Scientist: How does an antibody grip a surface that mixes exposed hydrophobic side chains with charges and backbone groups that need polar partners? That is the problem at this site on a nuclease from an Erysipelotrichaceae bacterium.

The target sequence is: MNFVTYFTYKAVLNKIVDADTLDATLDLGFSVFKKVRCRLAGINAPELSTPEGKIAKQFLIETLPLNSEITVESKGYDKYGRSIAVIYFNGESINKKLLDTGHAVPYI

The starting antibody Fv is: VH: EVQLQQSGAELVRAGSSVKMSCKASGYSFTKGQMNWVKQRPGQGLEWIGYIYHDPPFTKYNEKFKGKTTLTVDKSSSTAYMQLRSLTSEDSAVYFCARMSFLLDGGFEIYWGQGTTLTVSS VL: DIQMTQTTSSLSASLGDRVTISCRASQDIKKVLNWYQQKPDGTVSLLIYYAKNLQSGVPSRFSGSGSGTDYSLTISNLEQEDIATYFCQQLWRFPLTFGGGTKLEIK

Predicted starting complex, target first:
């Protein structure tokens, strides 16, 4: 029997690095907080060096106000220590919104 | 069940413009990315672009910039494609296709039946 | 732009055959590739998404495989209803380009 465990945290958005990467402070409970860099799961945004990447980052900035409360559903970590995550704001998945608006493509 | 109903066949003169429609019905009637695809006989499928309706945002294949304008009417769940300065090269079947990305990593796409455009000289 | 090539434009096979349709990308598309079926009446539907995932309602005789630049669609136990044209499409980079199509006929 295998257990599937989801690690879902309330968080505060600290910084948008690019359209598929952001920094957040996670509330781990018991007054324990951790700053993590999140890589948005399942999507690939254009590189920030391109016009498309700058547009995608700006869209994310307009969608997620700094210091707002977000929910981080961590799917694991990559080799750089980034949380591979689905990000929710106001009940909507930001990962999905980036796909639906064409600012990102699927990354499997 | 999502269905896309496209407007009827068009026969138009070269140099004119045409506007065709794609009406979505079912429970997924106002959200998502509406794509447009061109199919000429003996030539494969070409992606034209998409429109996302809220807020309005379009992305075009560079080949079709200046030729096409994509719009939506949220209240009627209808997407539109206008083709301008028509030539015989624009004679084709045009499909709309609604793409939906699922949170579990799934994917859905729904195709309209196609609209045939014939451009007469 | 990413070029998608289906080198076989037309394919004839017999009922019950196993056929494989190839699709090659000009660069790595990270398995972000769909397969579509277009029936003779013009109707287009999804068969396979993200290289290998069978769309709900599609018979299990259809399967997809591949990675990097090389992808294939396999139809086992060919049936009359499989007469169609098959297209691949990459969704890794805009513009979202299609292969030229492979028309399948029953001889």
């Amino acid at each position: 029997m295998n257990f599937v465990t989801y690690f879902t945290y309330k968080a505060v958005l600290n910084k948008i690095v690019d359209a598929d990467t952001l920094d957040a402070t996670l509330d781990l409970g018991f007054s324990v907080f951790k700053k993590v860099r999140c890589r948005l799961a399942g999507i690939n945004a254009p590189e920030l060096s391109t016009p498309e990447g700058k547009i995608a980052k700006q869209f994310l900035i307009e969608t997620l106000p700094l210091n707002s409360e977000i929910t981080v559903e961590s799917k694991g970590y990559d080799k750089y220590g980034r949380s591979i995550a689905v990000i929710y704001f106001n009940g909507e998945s930001i990962n999905k919104k980036l796909l639906d608006t064409g600012h990102a493509v699927p990354y499997i | 069940e999502v269905q896309l109903q496209q407007s009827g066949a068009e026969l138009v003169r070269a140099g004119s413009s045409v506007k065709m429609s794609c009406k979505a019905s079912g429970y997924s009637f106002t959200k998502g990315q509406m794509n447009w695809v061109k199919q000429r006989p003996g030539q494969g499928l070409e992606w034209i672009g998409y429109i996302y309706h809220d807020p309005p945002f379009t992305k075009y294949n560079e080949k079709f910039k200046g030729k096409t304008t994509l719009t939506v009417d949220k209240s009627s769940s209808t997407a539109y494609m206008q083709l301008r300065s028509l030539t015989s090269e624009d004679s084709a079947v045009y499909f709309c296709a609604r793409m939906s990305f699922l949170l579990d990593g799934g994917f859905e796409i729904y195709w309209g039946q196609g609209t045939t455009l014939t451009v007469s000289s | 732009d990413i070029q998608m090539t289906q080198t076989t434009s037309s394919l004839s096979a017999s009922l019950g055959d196993r056929v494989t349709i190839s699709c090659r990308a000009s660069q790595d598309i990270k398995k972000v590739l769909n397969w579509y079926q277009q029936k003779p009446d013009g109707t287009v539907s999804l068969l396979i998404y993200y290289a290998k995932n069978l769309q709900s309602g599609v018979p299990s005789r259809f399967s997809g495989s591949g990675s990097g630049t090389d992808y294939s669609l396999t139809i086992s136990n060919l049936e009359q209803e499989d007469i169609a044209t098959y297209f691949c499409q990459q969704l890794w980079r805009f513009p979202l380009t299609f292969g030229g199509g492979t028309k399948l006929e029953i001889k």

Colleague: Every structure and every effect on binding discussed here comes from computation rather than measurement. HC and LC mark the antibody's heavy and light chains, each numbered sequentially. In the starting model, the HC loops meet a helix carrying target K96, L99, D100 and T101, while the LC loops mostly cover the following loop, out to target I108.

Scientist: What does LC V32K, in CDR-L1, do?

Colleague: It ranks worse than the starting design. The valine rests against target P106 and I108, whereas the lysine variant cannot be placed with confidence. A charged group is probably a poor partner for those nonpolar side chains.

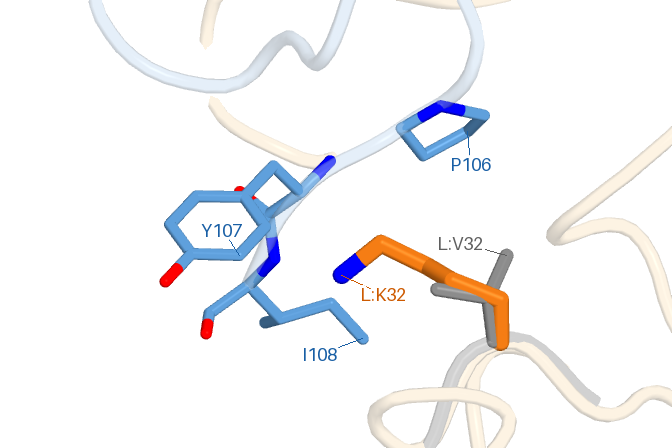
LC V32K is overlaid on the earlier pose, with the old side chain gray, the new one orange, and target P106, Y107 and I108 blue. Dashes in these pictures mark polar contacts in a single prediction; a bond that most other predictions lack is treated as absent in the text.

Scientist: And LC V32W at the same position?

Colleague: That is a predicted loss too. No reliable pose shows what replaces the valine's contacts with target P106 and I108. Tryptophan is hydrophobic but much larger, so the two rounds suggest a preference for something both compact and nonpolar.

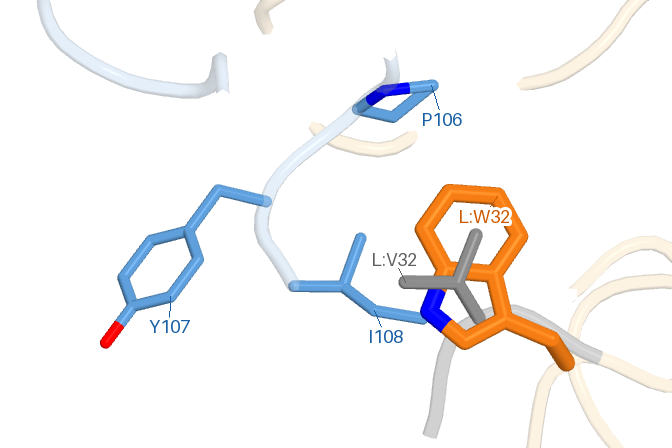
LC V32W is shown beside target P106, Y107 and I108.

Scientist: How does HC F101N fare in CDR-H3?

Colleague: The calculation disfavors it. The phenylalanine lies against target L99 and P106, and its backbone hydrogen-bonds to target K96. The variant's placement is uncertain, but a small polar amide presumably cannot replace the ring's hydrophobic cover.

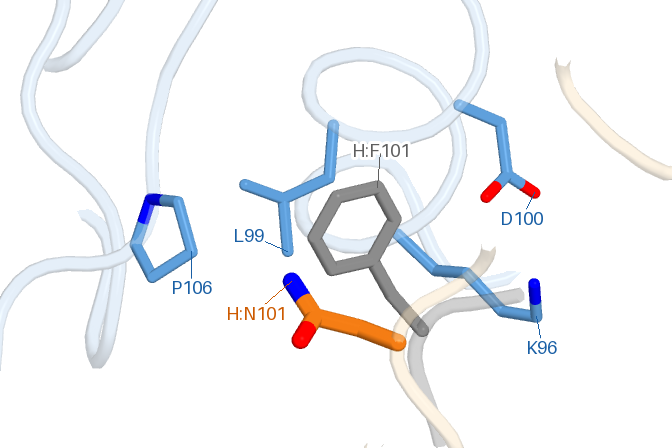
HC F101N is overlaid on the earlier pose near target K96, L99, D100 and P106.

Scientist: What about HC T58I, in CDR-H2?

Colleague: It ranks about the same, so threonine stays. Neither side chain makes a lasting contact with the target, which may be why giving up the hydroxyl matters little.

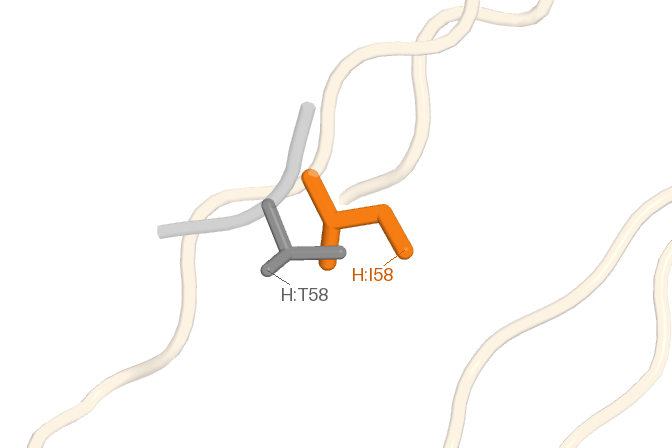
HC T58I is shown with no target residue close enough to draw.

Scientist: What happens with LC Y50N, in CDR-L2?

Colleague: It is predicted to bind more weakly. The tyrosine covers target P106 and I108, and aromatic faces generally pair well with proline rings. Asparagine likely offers too little nonpolar surface, though its own contacts are unresolved.

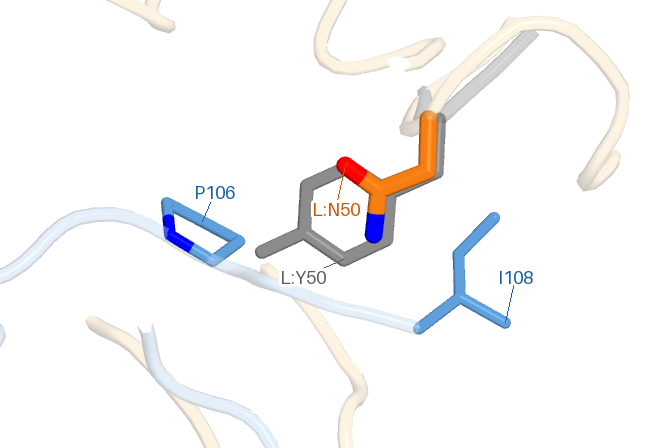
LC Y50N appears with target P106 and I108.

Scientist: And LC K31N, back in CDR-L1?

Colleague: It underperforms in silico. The lysine only grazes target I108, and the asparagine variant has no dependable pose. So light a contact does not explain the loss.

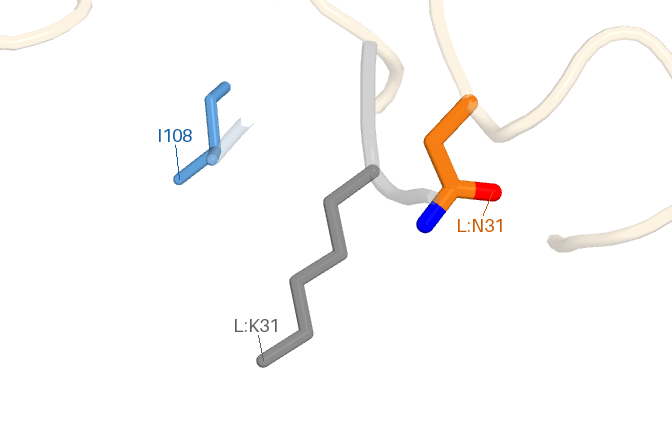
LC K31N is shown next to target I108.

Scientist: How does LC Y50R compare with the running best?

Colleague: It ranks worse, and the starting design stands. The model cannot settle where this variant sits. Arginine has more reach than asparagine, but I infer that a flexible, charged chain is no substitute for an aromatic ring over target P106 and I108.

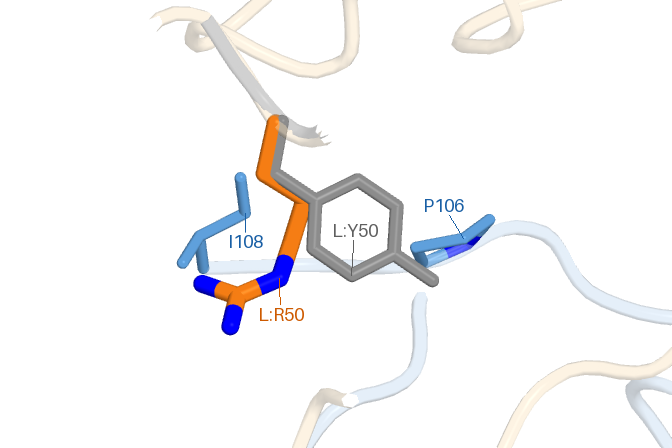
LC Y50R is overlaid on the earlier pose beside target P106 and I108.

Scientist: What comes of HC Y52D, in CDR-H2?

Colleague: A predicted loss. The tyrosine leans on target D100 and T101. Aspartate removes the ring and would bring a negative charge near target D100, so repulsion is plausible, although there is no trustworthy pose to confirm it.

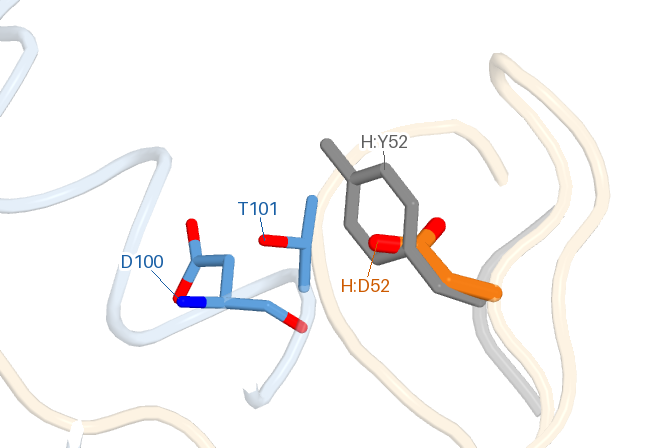
HC Y52D is overlaid on the earlier pose with target D100 and T101.

Scientist: Where does LC W92Y, in CDR-L3, land?

Colleague: About level with the running best, so it is not kept. Tryptophan touches target N44, V105 and Y107, while tyrosine retains only V105. That suggests covering the valine is the useful part, and a smaller aromatic can manage it.

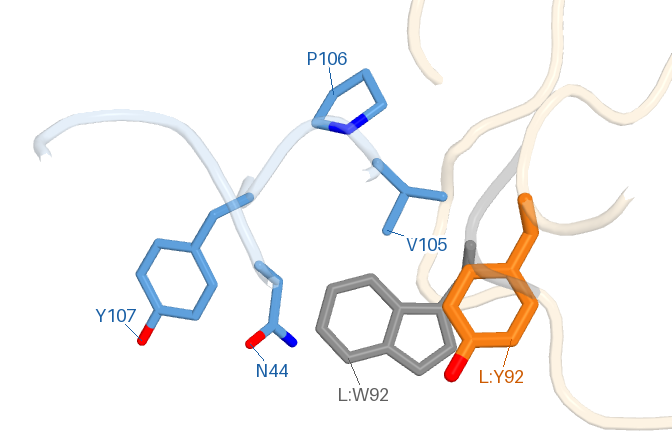
LC W92Y is shown among target N44, V105, P106 and Y107.

Scientist: And next door, LC R93K?

Colleague: It ranks better and is carried forward into the running best. Both residues are positively charged, and neither holds a steady contact with the target, so direct contacts do not explain the gain. An indirect effect on how CDR-L3 sits is possible.

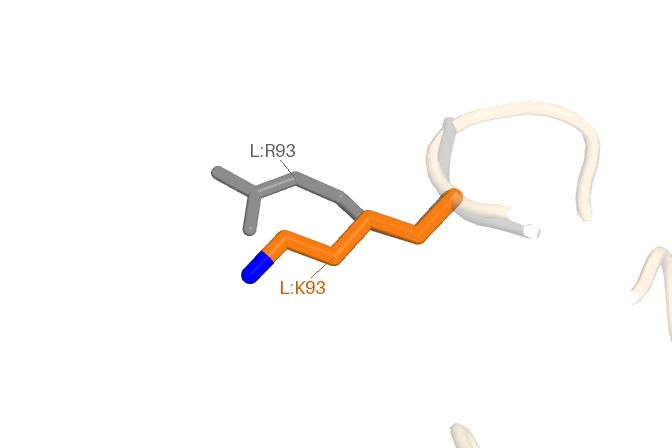
LC R93K is shown with no target residue near enough to draw.

Scientist: On that background, what does HC K31E do in CDR-H1?

Colleague: The ranking is essentially unchanged, and lysine stays. It brushes target K96 and D100, whereas glutamate brushes only K96. Elsewhere, LC F94 loses its packing against target V105. Tolerance of a charge reversal suggests that no important salt bridge depends on this position.

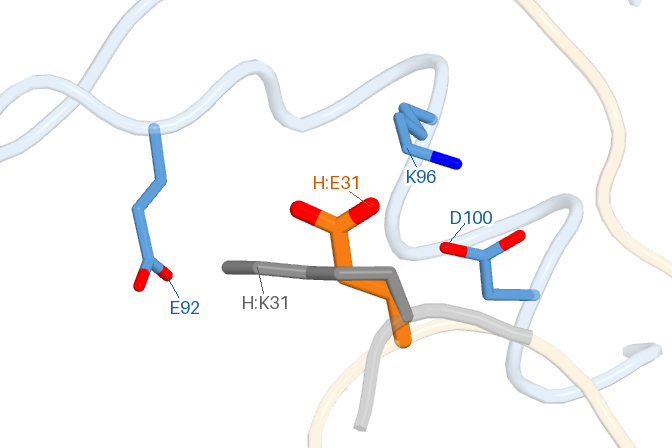
HC K31E appears with target E92, K96 and D100.

Scientist: What about HC L103W, in CDR-H3?

Colleague: It is disfavored by the calculation. In the running best, leucine nestles against target S93, N95 and K96. The rigid indole may be too bulky for that spot at the start of the helix, but its position remains uncertain.

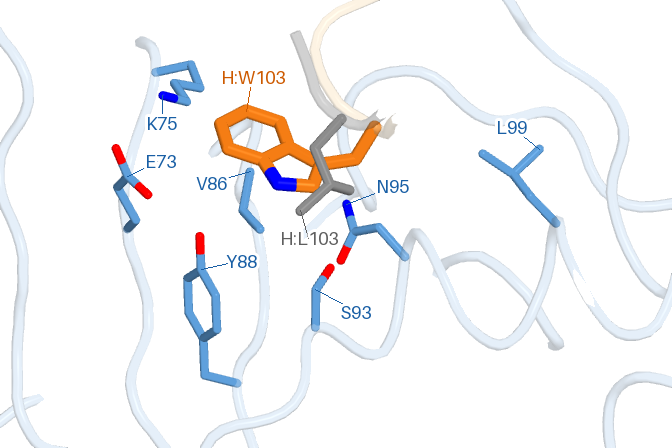
HC L103W is shown with target residues including V86, S93, N95 and L99.

Scientist: How does the round with LC Y50W turn out?

Colleague: Roughly a tie, so tyrosine remains. Tryptophan covers target P106 and I108 as tyrosine does, though the contact between LC F94 and target V105 drops out. Set beside asparagine and arginine, this points to an aromatic face as the feature that matters here.

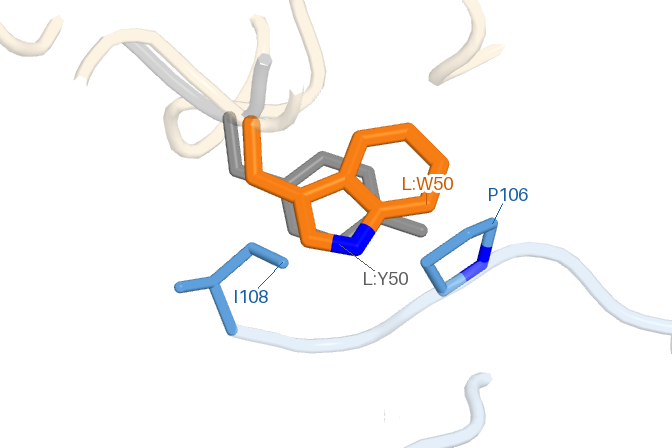
LC Y50W is shown beside target P106 and I108.

Scientist: And HC F101W?

Colleague: That brings a large predicted loss. Phenylalanine fits against target L99 and P106 with its backbone bonded to target K96, while the tryptophan variant yields no convincing arrangement. A bigger ring might disturb both the packing and the bond. Since asparagine also ranks worse, the position seems to need a particular size as well as hydrophobicity.

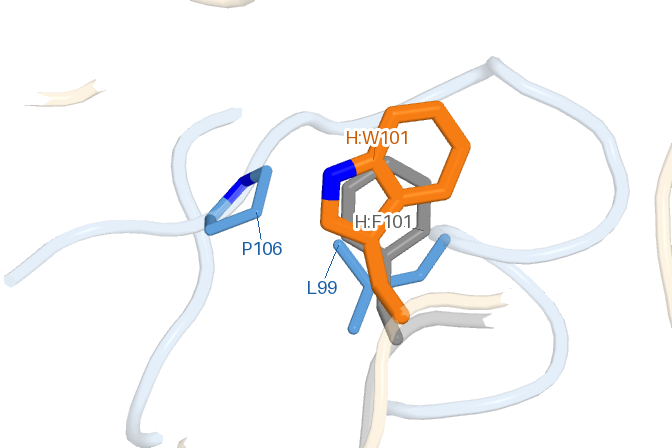
HC F101W appears with target L99 and P106.

Scientist: What is the result for HC P55M, in CDR-H2?

Colleague: It ranks far worse. The proline makes only glancing contact with target F59, and the methionine variant cannot be reliably positioned. That contact hardly accounts for so large a drop. Proline restricts the backbone, so its contribution may be to shape the loop.

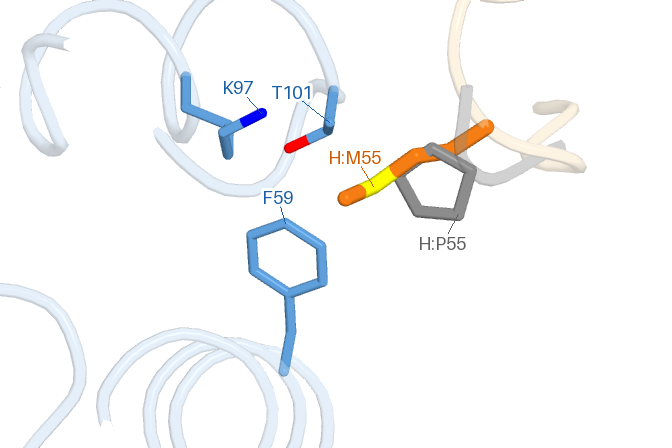
HC P55M is shown near target F59, K97 and T101.

Scientist: What does HC Y52N do?

Colleague: There is no clear predicted change, and it is not adopted. The tyrosine's packing against target D100 and T101 dwindles to a light touch, while HC P55 gains packing on target T101, perhaps in compensation. The ring appears dispensable, and since asparagine resembles aspartate in size, charge becomes a likelier cause of the aspartate result.

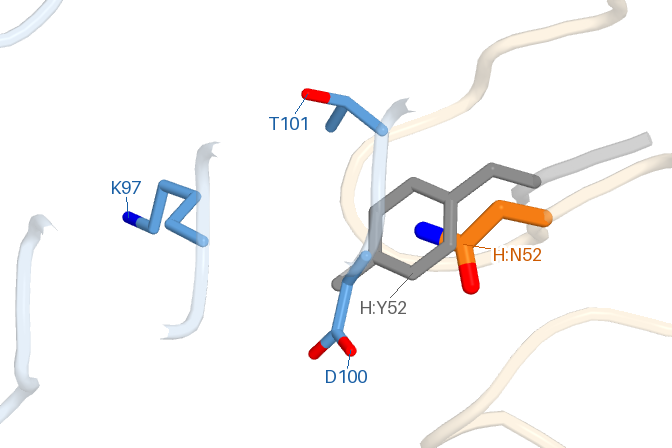
HC Y52N is shown with target K97, D100 and T101.

Scientist: How about HC K31Y?

Colleague: It underperforms the running best in silico. Lysine only skims target K96 and D100, and the tyrosine's contacts cannot be assigned. Because glutamate is tolerated, the trouble may be the bulky ring more than the missing positive charge.

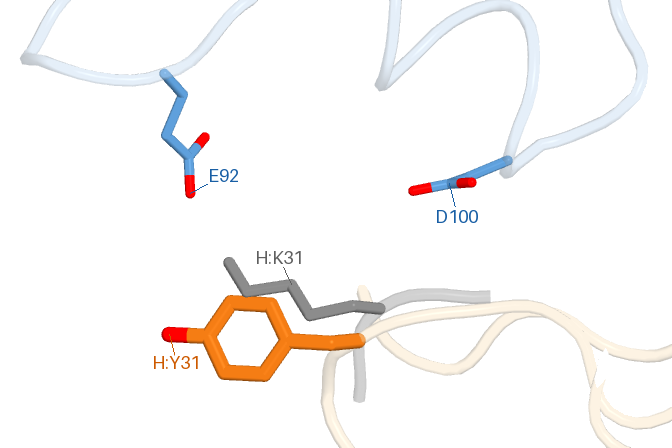
HC K31Y appears beside target E92 and D100.

Scientist: And HC Y52S?

Colleague: It is predicted to bind far more tightly and becomes the running best. Serine only lightly touches target D100 and T101, where tyrosine packs against them. However, the backbone of HC G32 gains a hydrogen bond to target D100, and HC P55 gains packing on target T101, while HC Y50 loses a hydrogen bond to the backbone of target G102. I infer that a small, neutral residue lets the neighboring loops settle against the helix. Asparagine may be too large to allow this fully, and aspartate adds an unwelcome charge.

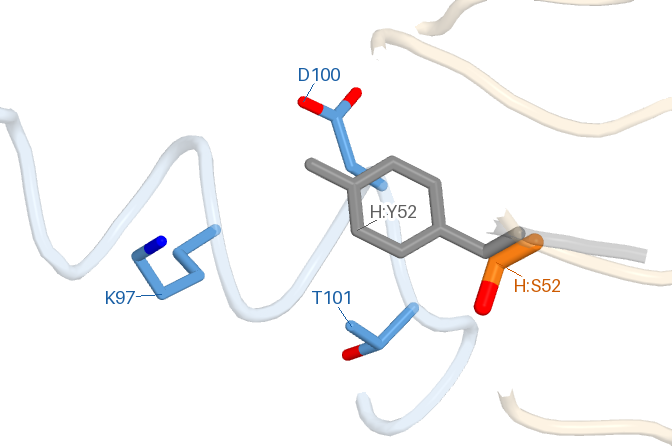
HC Y52S is shown with target K97, D100 and T101.

Scientist: Which design is best overall?

Colleague: The one carrying HC Y52S/LC R93K. It ranks far better than the start, and its predicted interface is moderately confident.

Its sequence is: VH: EVQLQQSGAELVRAGSSVKMSCKASGYSFTKGQMNWVKQRPGQGLEWIGYISHDPPFTKYNEKFKGKTTLTVDKSSSTAYMQLRSLTSEDSAVYFCARMSFLLDGGFEIYWGQGTTLTVSS VL: DIQMTQTTSSLSASLGDRVTISCRASQDIKKVLNWYQQKPDGTVSLLIYYAKNLQSGVPSRFSGSGSGTDYSLTISNLEQEDIATYFCQQLWKFPLTFGGGTKLEIK

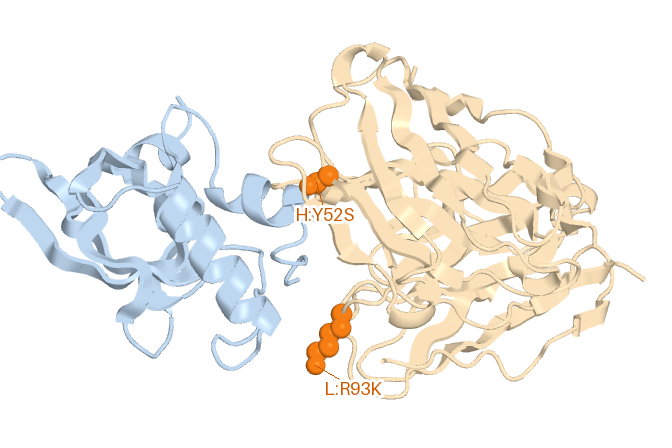
The whole final complex shows the target in pale blue and the antibody in pale orange, with the HC Y52S/LC R93K side chains as orange spheres.

Scientist: So what does this target want from a binder?

Colleague: Along the helix, the predictions favor hydrogen bonds and a close fit. HC S100 and the backbone of HC F101 bond to target K96, the backbone of HC G32 bonds to target D100, and HC Q33 and HC Y50 reach the backbones of target L99 and T101, respectively. Small, neutral serine is preferred at HC 52, proline at HC 55, and leucine over tryptophan at HC 103. Nearby, HC F57 lies against target I55 and H103, though no edit tests it.

Over the hydrophobic patches, they favor nonpolar side chains of matching size: phenylalanine at HC 101 against target L99 and P106, compact valine at LC 32 against target I108, and tyrosine or tryptophan at LC 50 over target P106 and I108. Either of those aromatics serves at LC 92, which joins LC F94 on target V105. Lysine is preferred at LC 31 and LC 93, for reasons the contacts leave open.

The predictions argue against charged or small polar residues on those patches, an acid at HC 52 facing target D100, and bulkier rings at LC 32, HC 31, HC 103 and especially HC 101.